# Side-chain swaps in an antibody Fv modelled against ParE

The starting design was an antibody Fv with both variable domains set against the plasmid stabilization system protein ParE from Aminicella lysinilytica. Structures and outcomes alike were computed, so every statement about binding here is a prediction.

Target: MGKCSISFASPAKDDIMQIRTYISNVLKNKKAARDTIDIIERAVMSLSEMPERGRKVLDEDIDAQGIRFIIAGNFVIFFRIDAESIIIIRILHNKRNWRELLQGDSKQVKE

Starting design: VH: EVQLQESGAELMKPGASVKISCKATGYDITNNLMEWIKQRPGHSLEWIGEIVHSLGQAYYNEKVKGKVTFTADASSNTAYMQLSSLTSEDSAVYYCARNDWAIDYWGQGTTLTVSS VL: DIELTQSPATLSVTPGDSVSLSCRASQSVSKLLHWYQQKSHESPRLLIKYASTLMSGIPSRFSGSGSGTDFTLSINSVETEDFGVYFCQQSYDLPSTFGGGTKLDIK

The predicted pose of the binder on its target:
């Protein structure tokens, strides 16, 4: 039984920090912030042994990138499997525009 | 407590369409995947597909492509499966079920009978 | 599609016996294999997820093992409430698939 290594792309690191900071500082609830991060971390760690539990995203542009997702409470964790590595791409609240945020180019603005 | 309540049994004629509802209580359907599963009498369970409420996407078994449509209404916390162009082969019990790492809560089943 | 073959199709036992039910996948499904119990006229109930994780509220006499292609559900000292049909299910690849079931009958 092999375990995949897990790494976070820069936007995913920013996502988790923003989630923690918003709940802790804006909503004034440090316990909820900790609980939310724990749920996300547990879901992410499950990918090291069971990366295929993530479903592939159905989208013509995104599917070609091999992006998968899992659900963690109110959040969707988007990731890719690259050989023996799991790359966490984004961690987004389920109300956000995931399609726009996962665009193939790295820029937020389209021509 | 998580519960999934399906609509009642249906008696339909060939060629008709039917819409089965699945009301969830105890959780928000937008926080999980929902599975739809068919069971004909004396047969095993057959995966029809799933709706991913978070992404607004549905995944269908290729065998039911064009026959089945999944929808949901987040405001009423209710999912729906529509079957069209019914035949006797569609006579079965249909389950909605929550997927949380695995299929952990099942509706009570909706018995569909298609006969002349 | 990944085919799951369950054996035996029917297993007749006396309460108190210990039994093992087999599920074999046509290709590796890693540990993404789950076990369900269905009693007559009831919905299925999840017993074990990811090959070996026992669900809360399921008696400890149930256990699961295996990885890849060969999986086993074990019941230690069968009780009368355990009779019914047992299904395995893989969630490794779509479409998700179920085995044909093993019926556990009273002898």
């Amino acid at each position: 039984m092999g375990k995949c290594s897990i790494s976070f792309a820069s936007p995913a690191k920013d996502d988790i920090m923003q989630i923690r900071t918003y709940i802790s500082n804006v909503l004034k609830n440090k316990k909820a912030a900790r609980d939310t991060i724990d749920i996300i971390e547990r879901a992410v760690m499950s990918l090291s042994e069971m990366p295929e539990r993530g479903r592939k995203v159905l989208d013509e542009d995104i599917d070609a990138q091999g992006i998968r997702f899992i659900i963690a409470g109110n959040f969707v964790i988007f990731f890719r499997i690259d050989a023996e590595s799991i790359i966490i791409i984004r961690i987004l609240h389920n109300k956000r525009n995931w399609r726009e945020l996962l665009q193939g180019d790295s820029k937020q603005v389209k021509e | 407590e998580v519960q999934l309540q399906e609509s009642g049994a249906e008696l339909m004629k060939p060629g008709a369409s039917v819409k089965i509802s699945c009301k969830a209580t105890g959780y928000d359907i937008t926080n999980n995947l929902m599975e739809w599963i068919k069971q004909r009498p004396g047969h095993s369970l057959e995966w029809i597909g799933e709706i991913v409420h978070s992404l607004g996407q549905a995944y269908y078994n290729e065998k039911v492509k064009g026959k089945v449509t999944f929808t949901a209404d987040a405001s009423s916390n209710t999912a729906y499966m529509q079957l069209s162009s019914l035949t006797s082969e569609d006579s079965a019990v249909y389950y909605c079920a929550r997927n949380d790492w695995a299929i952990d809560y099942w509706g009570q089943g909706t018995t569909l009978t298609v006969s002349s | 599609d990944i085919e799951l073959t369950q054996s035996p199709a029917t297993l007749s036992v006396t309460p108190g016996d210990s039994v093992s039910l087999s599920c074999r996948a046509s290709q590796s499904v890693s540990k993404l294999l789950h076990w369900y119990q269905q009693k007559s006229h009831e919905s299925p109930r999840l017993l074990i997820k990811y090959a070996s994780t026992l669900m809360s509220g399921i008696p400890s006499r149930f256990s699961g093992s295996g990885s890849g292609t060969d999986f086993t559900l074990s019941i230690n000292s069968v009780e009368t409430e355990d009779f019914g049909v047992y299904f395995c299910q893989q969630s490794y690849d779509l479409p998700s698939t179920f085995g044909g079931g093993t019926k556990l009958d009273i002898k």

The prefixes H: and L: mark the binder's heavy and light chains, and unprefixed residues belong to the target. Numbering runs sequentially along each chain, without an antibody scheme.

CDR-H2 lay over a hydrophobic patch, with H:V52 on F69 and H:L55 on F69, F78 and W98. Nearby, H:E50 formed a salt bridge with R55, and H:Q57 and H:Y59 hydrogen-bonded to the backbone of that loop. H:N31 bonded to N74 and N94, while H:W101 rested on S46 and R53. The light chain covered M50, E52, R53 and R55.

## 1. L:S96L

All told, the L:S96L variant was predicted to bind no differently from the start. The CDR-L3 serine had no stable contact, and leucine only grazed R55, probably burying too little surface to matter.

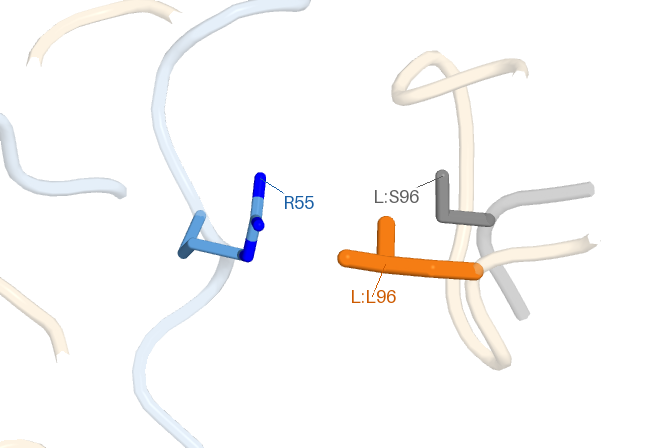
L:S96L beside R55, with the old side chain gray, the new one orange and the target blue, as in all close-ups. The close-ups each come from a single predicted structure, whose polar contacts are dashed; the discussion ignores those that don't recur across predictions.

## 2. L:Y50Q

The sequence containing L:Y50Q bound with unchanged predicted tightness. In CDR-L2, glutamine kept the tyrosine's contact with M50 but lost its hydrogen bond to R53, suggesting that this bond was dispensable.

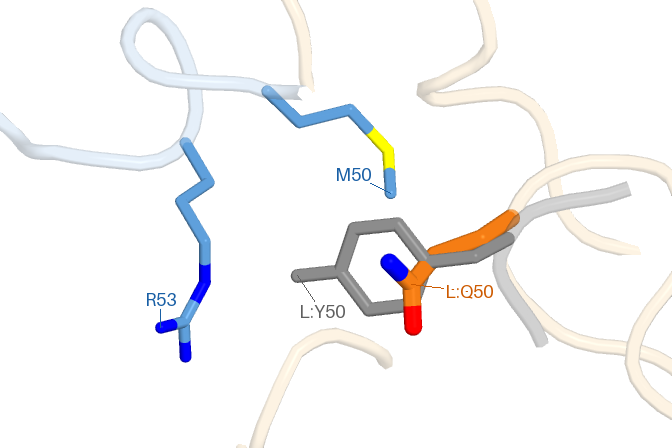
L:Y50Q with M50 and R53.

## 3. H:Y59S and L:L32A

The computed reading of H:Y59S with L:L32A was probably no real difference in affinity. Serine lost the bond to the K56 backbone and most contact with L58, while alanine in CDR-L1 no longer reached M50 or R53. New interactions, including an H:E35 salt bridge with R55 and an H:Q57 bond to the K56 backbone, may have compensated.

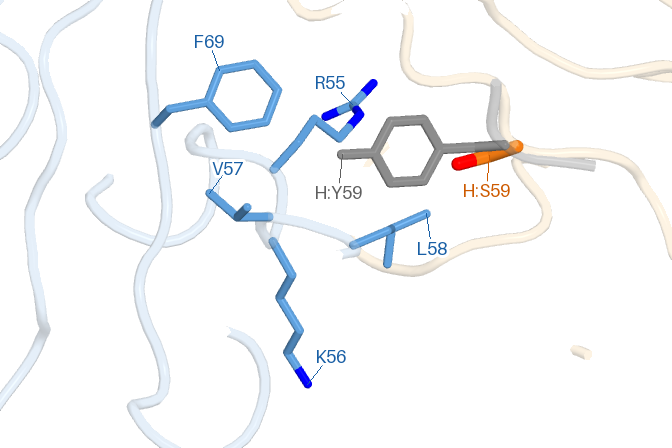
H:Y59S with R55, K56, V57, L58 and F69.

## 4. L:S30N

Predicted binding strength for the L:S30N variant was higher than for the start, making it the best design so far. The CDR-L1 serine had only brushed E49, whereas asparagine hydrogen-bonded to the E49 backbone and to E52. Its longer amide side chain plausibly put a donor within reach of these acceptors. Elsewhere, H:S54 met N94 and H:L55 met V76.

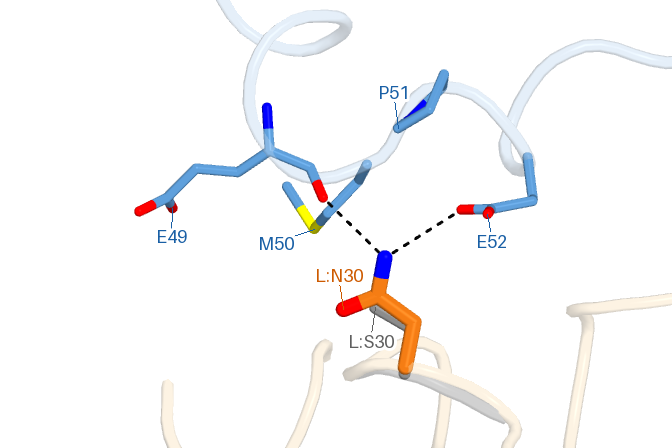
L:S30N with E49, M50, P51 and E52.

## 5. H:L55I

With H:L55I included, the binder was expected to track the best design so far closely. Isoleucine lost F78 but retained F69, V76, W98 and a backbone bond to W98. The patch apparently accepted either aliphatic shape.

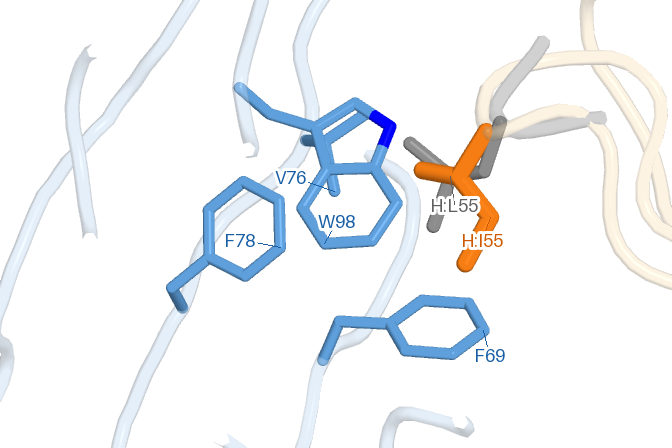
H:L55I with F69, V76, F78 and W98.

## 6. H:T30F and H:W101E

Together, H:T30F and H:W101E made predicted binding stronger, and both were carried forward. In CDR-H1, threonine had scarcely reached N94; phenylalanine bonded to it through the backbone and lay against K95, which also gained a salt bridge with H:D28. In CDR-H3, glutamate gave up the tryptophan's contacts with A43 and S46 but formed a salt bridge with R53. Both changes suited these basic residues, but neither was tested alone, so the credit could not be divided.

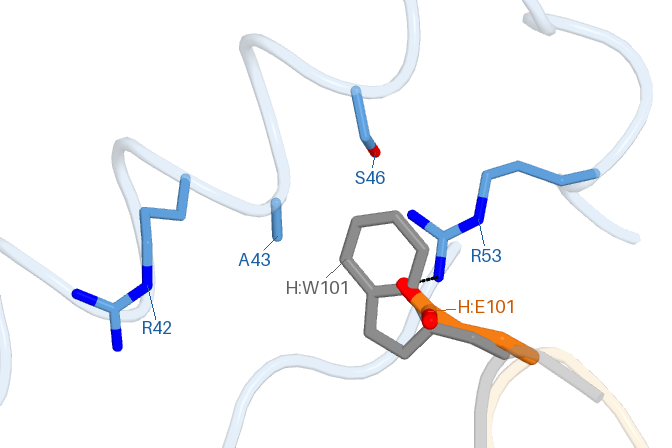
H:W101E with R42, A43, S46 and R53.

## 7. H:E35W and L:L94Q

Overall, the variant with H:E35W and L:L94Q bound no differently in the predictions. Tryptophan, like glutamate, was marginal to R55. Glutamine kept the leucine's R55 contact and added K56, which also paired with L:D93. Lost CDR-H1 contacts with N94 and K95 may have offset these gains.

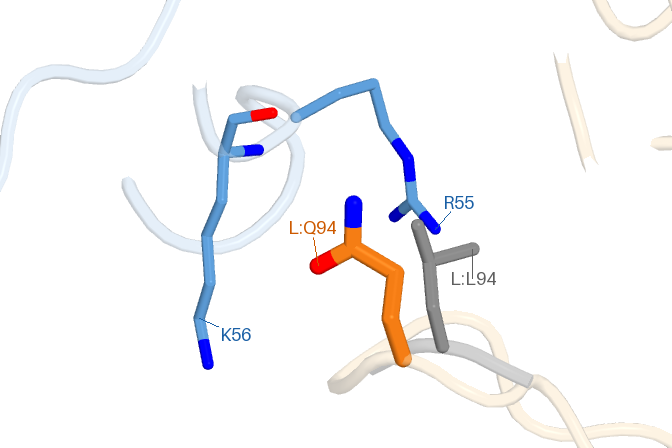
L:L94Q with R55 and K56.

## 8. H:L55Y

The sequence containing H:L55Y was predicted to bind far more loosely and was discarded. Tyrosine left F69, V76 and F78 and lost the backbone bond to W98, instead lying against W98 and R99 and hydrogen-bonding to D59. Since isoleucine had been tolerated, the larger, hydroxyl-bearing ring probably could not fit the hydrophobic patch, and its new contacts were poor compensation.

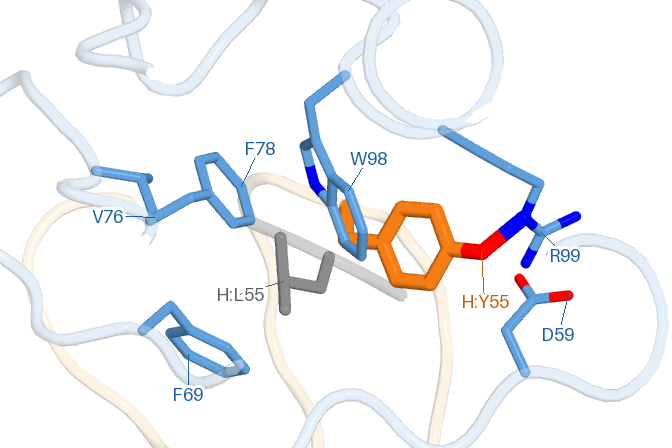
H:L55Y with D59, F69, V76, F78, W98 and R99.

## 9. L:N30K

For L:N30K, the models indicated probably no real change in affinity. Lysine exchanged the bond to the E49 backbone for packing and a salt bridge with E52, apparently an even trade. Asparagine stayed.

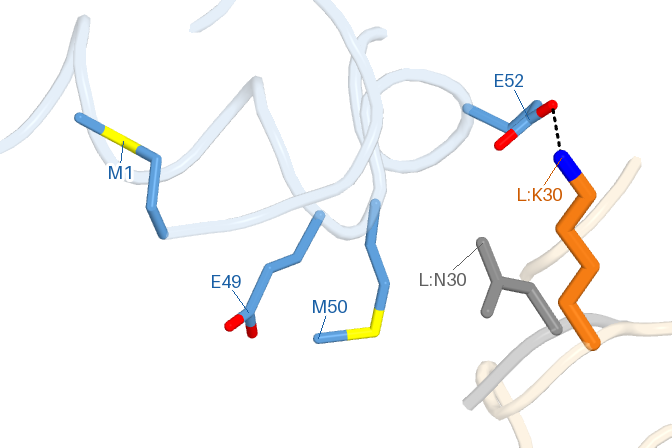
L:N30K with M1, E49, M50 and E52.

## 10. L:S96L

Computed binding strength for L:S96L, tried again on the newer background, seemed level with the best design so far. Leucine again only skimmed R55, where serine had made no lasting contact. H:Y59 replaced H:Q57 in bonding to the K56 backbone.

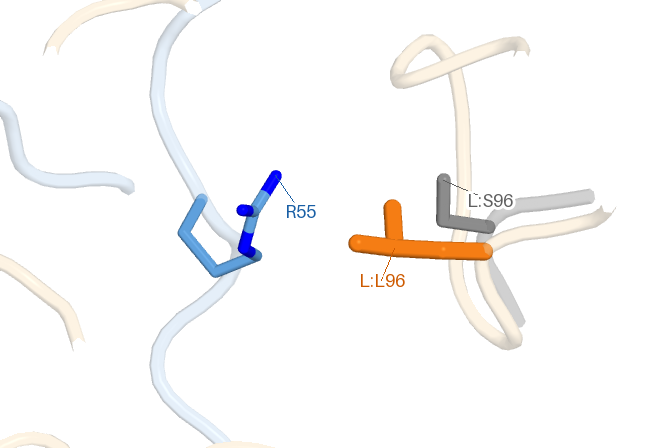
L:S96L with R55.

## 11. H:A58L

A binder carrying H:A58L was expected to keep pace with the best design so far. This CDR-H2 alanine lay just within reach of the target's L58, and leucine made no consistent contact, so the added bulk probably pointed away from the interface.

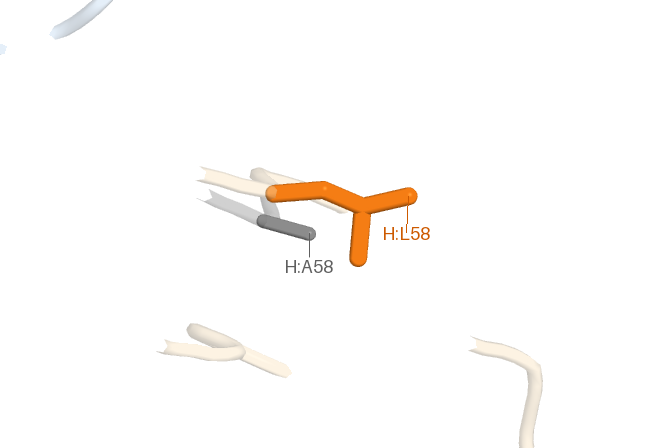
H:A58L, with no target residue close enough to draw.

## 12. L:N30R and L:Y92H

Combining L:N30R and L:Y92H made predicted binding weaker. Arginine lost the E49 backbone bond, touched M1 and formed a salt bridge with E52, while histidine in CDR-L3 still lay against E52, as tyrosine had. The L:S91 bond to R55 and the H:S54 contact with N94 disappeared. Lysine had made a similar trade harmlessly, so positive charge alone was an unlikely cause, and neither swap could be singled out.

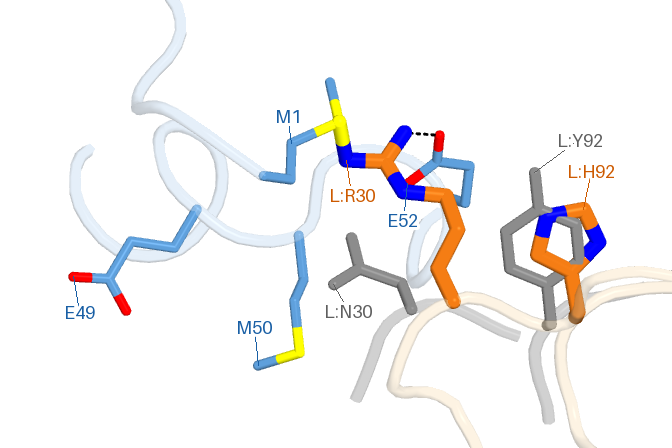
L:N30R and L:Y92H with M1, E49, M50 and E52.

## 13. H:A58K

On balance, the H:A58K variant was modelled as binding no differently. Lysine lost the alanine's faint contact with the target's L58 and found no partner, again suggesting a position outside the working interface.

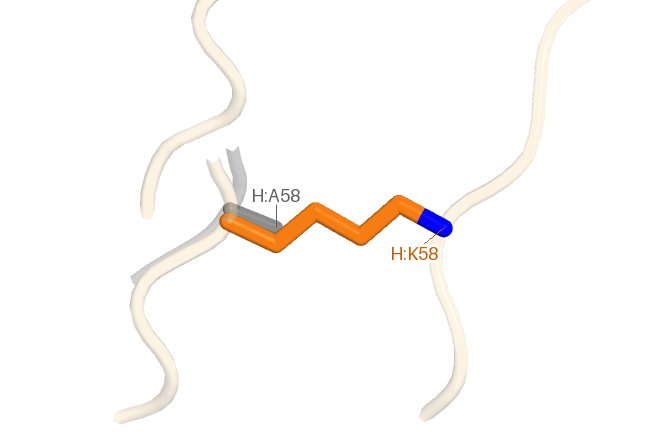
H:A58K, with no target residue near enough to show.

## 14. H:N32L and H:L33A

The sequence containing H:N32L and H:L33A bound just as tightly in the predictions. At H:32, leucine was as peripheral to I71 as asparagine had been. At H:33, alanine lost R55 and most contact with I71. That CDR-H1 packing appeared expendable, at least in this combination.

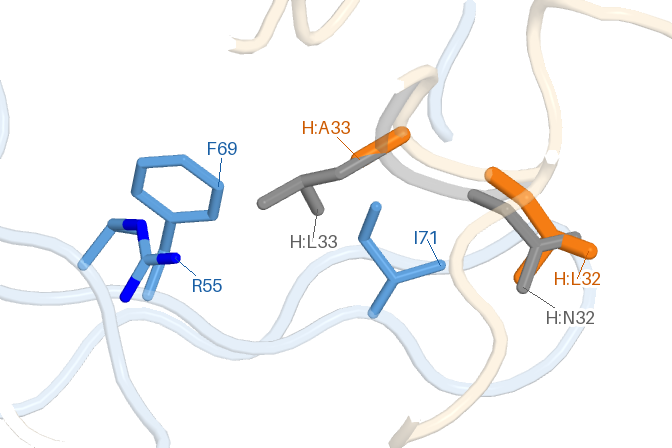
H:N32L and H:L33A with R55, F69 and I71.

## 15. H:Y59F

The computed verdict on H:Y59F was probably no real difference in affinity. Both rings rested on L58. The tyrosine made no hydrogen bond in this background, so removing its hydroxyl presumably cost little.

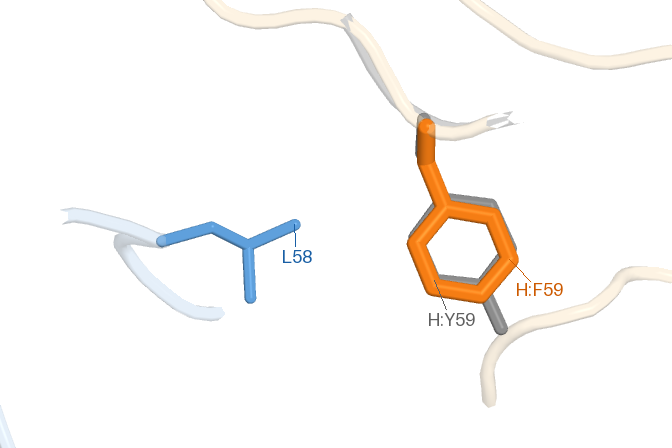
H:Y59F with L58.

## 16. H:N32A

Predicted binding strength for H:N32A was higher than for the best design so far, and the swap was kept. The contacts did not explain the gain: both residues only grazed I71, and H:E101 lost its salt bridge with R53. A small side chain may have let CDR-H1 settle more favorably.

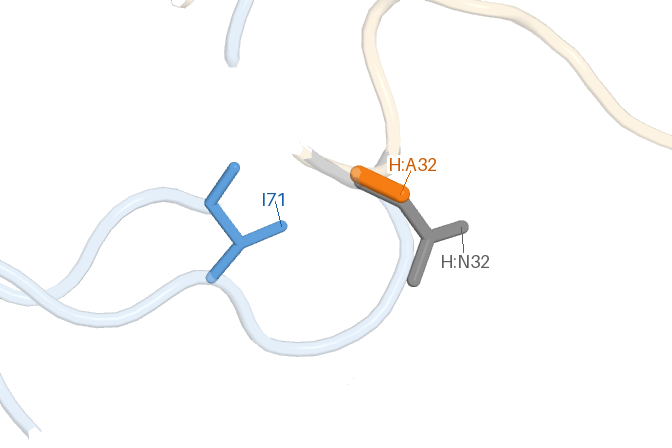
H:N32A with I71.

## 17. H:S54I and L:Y50V

With H:S54I and L:Y50V included, the binder was expected to underperform the best design so far. Isoleucine added V76 to the serine's N94 contact, and valine kept M50 but lost the tyrosine's bond to R53. Although H:E101 regained its salt bridge, H:F30 lost N94 and K95, and H:L55 lost its backbone bond to W98. Bulk at H:54 may have displaced these neighbors, but the paired swaps left the cause unresolved.

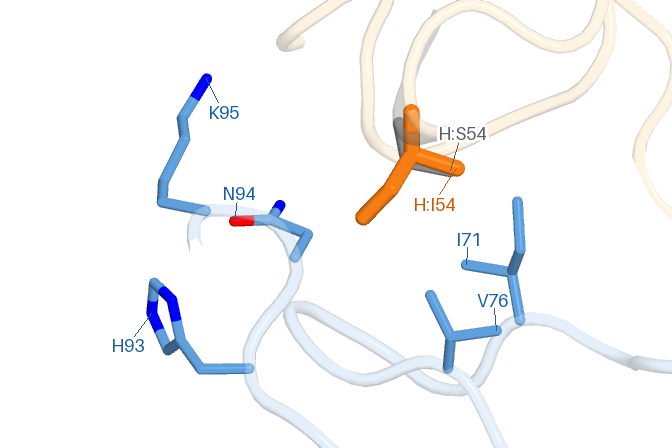
H:S54I with I71, V76, H93, N94 and K95.

## The final design and the target's preferences

The best design overall came from step 16 and carried L:S30N, H:T30F, H:W101E and H:N32A. It was predicted to bind far better than the start, with a confidently modelled interface.

Final design: VH: EVQLQESGAELMKPGASVKISCKATGYDIFNALMEWIKQRPGHSLEWIGEIVHSLGQAYYNEKVKGKVTFTADASSNTAYMQLSSLTSEDSAVYYCARNDEAIDYWGQGTTLTVSS VL: DIELTQSPATLSVTPGDSVSLSCRASQSVNKLLHWYQQKSHESPRLLIKYASTLMSGIPSRFSGSGSGTDFTLSINSVETEDFGVYFCQQSYDLPSTFGGGTKLDIK

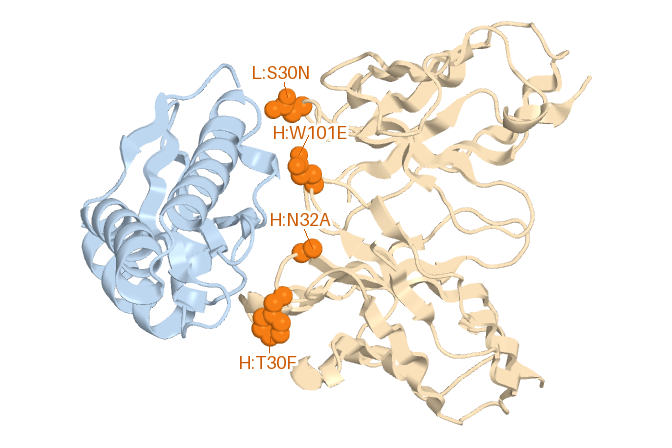
The whole final complex, with the target pale blue, the binder pale orange and side chains that differ from the start as orange spheres.

The predictions favored an aliphatic side chain, leucine or isoleucine, at H:55 against the patch of F69, V76, F78 and W98. Around the basic residues, the favored design placed acids, with H:E50 at R55, H:D28 at K95 and H:E101 near R53, though the first two were never varied and the last salt bridge did not persist. Phenylalanine at H:30 was favored jointly with H:E101. At E49 and E52, the models preferred a donor with more reach than serine at L:30, either asparagine or lysine. They also preferred alanine to asparagine at H:32. H:N31 and H:Q57 supplied further hydrogen bonds, though neither was swapped.

The predictions argued most strongly against tyrosine at H:55, and also against the pairs L:N30R with L:Y92H and H:S54I with L:Y50V. Larger side chains at H:58 and L:96, which hardly reached the target, brought no predicted benefit.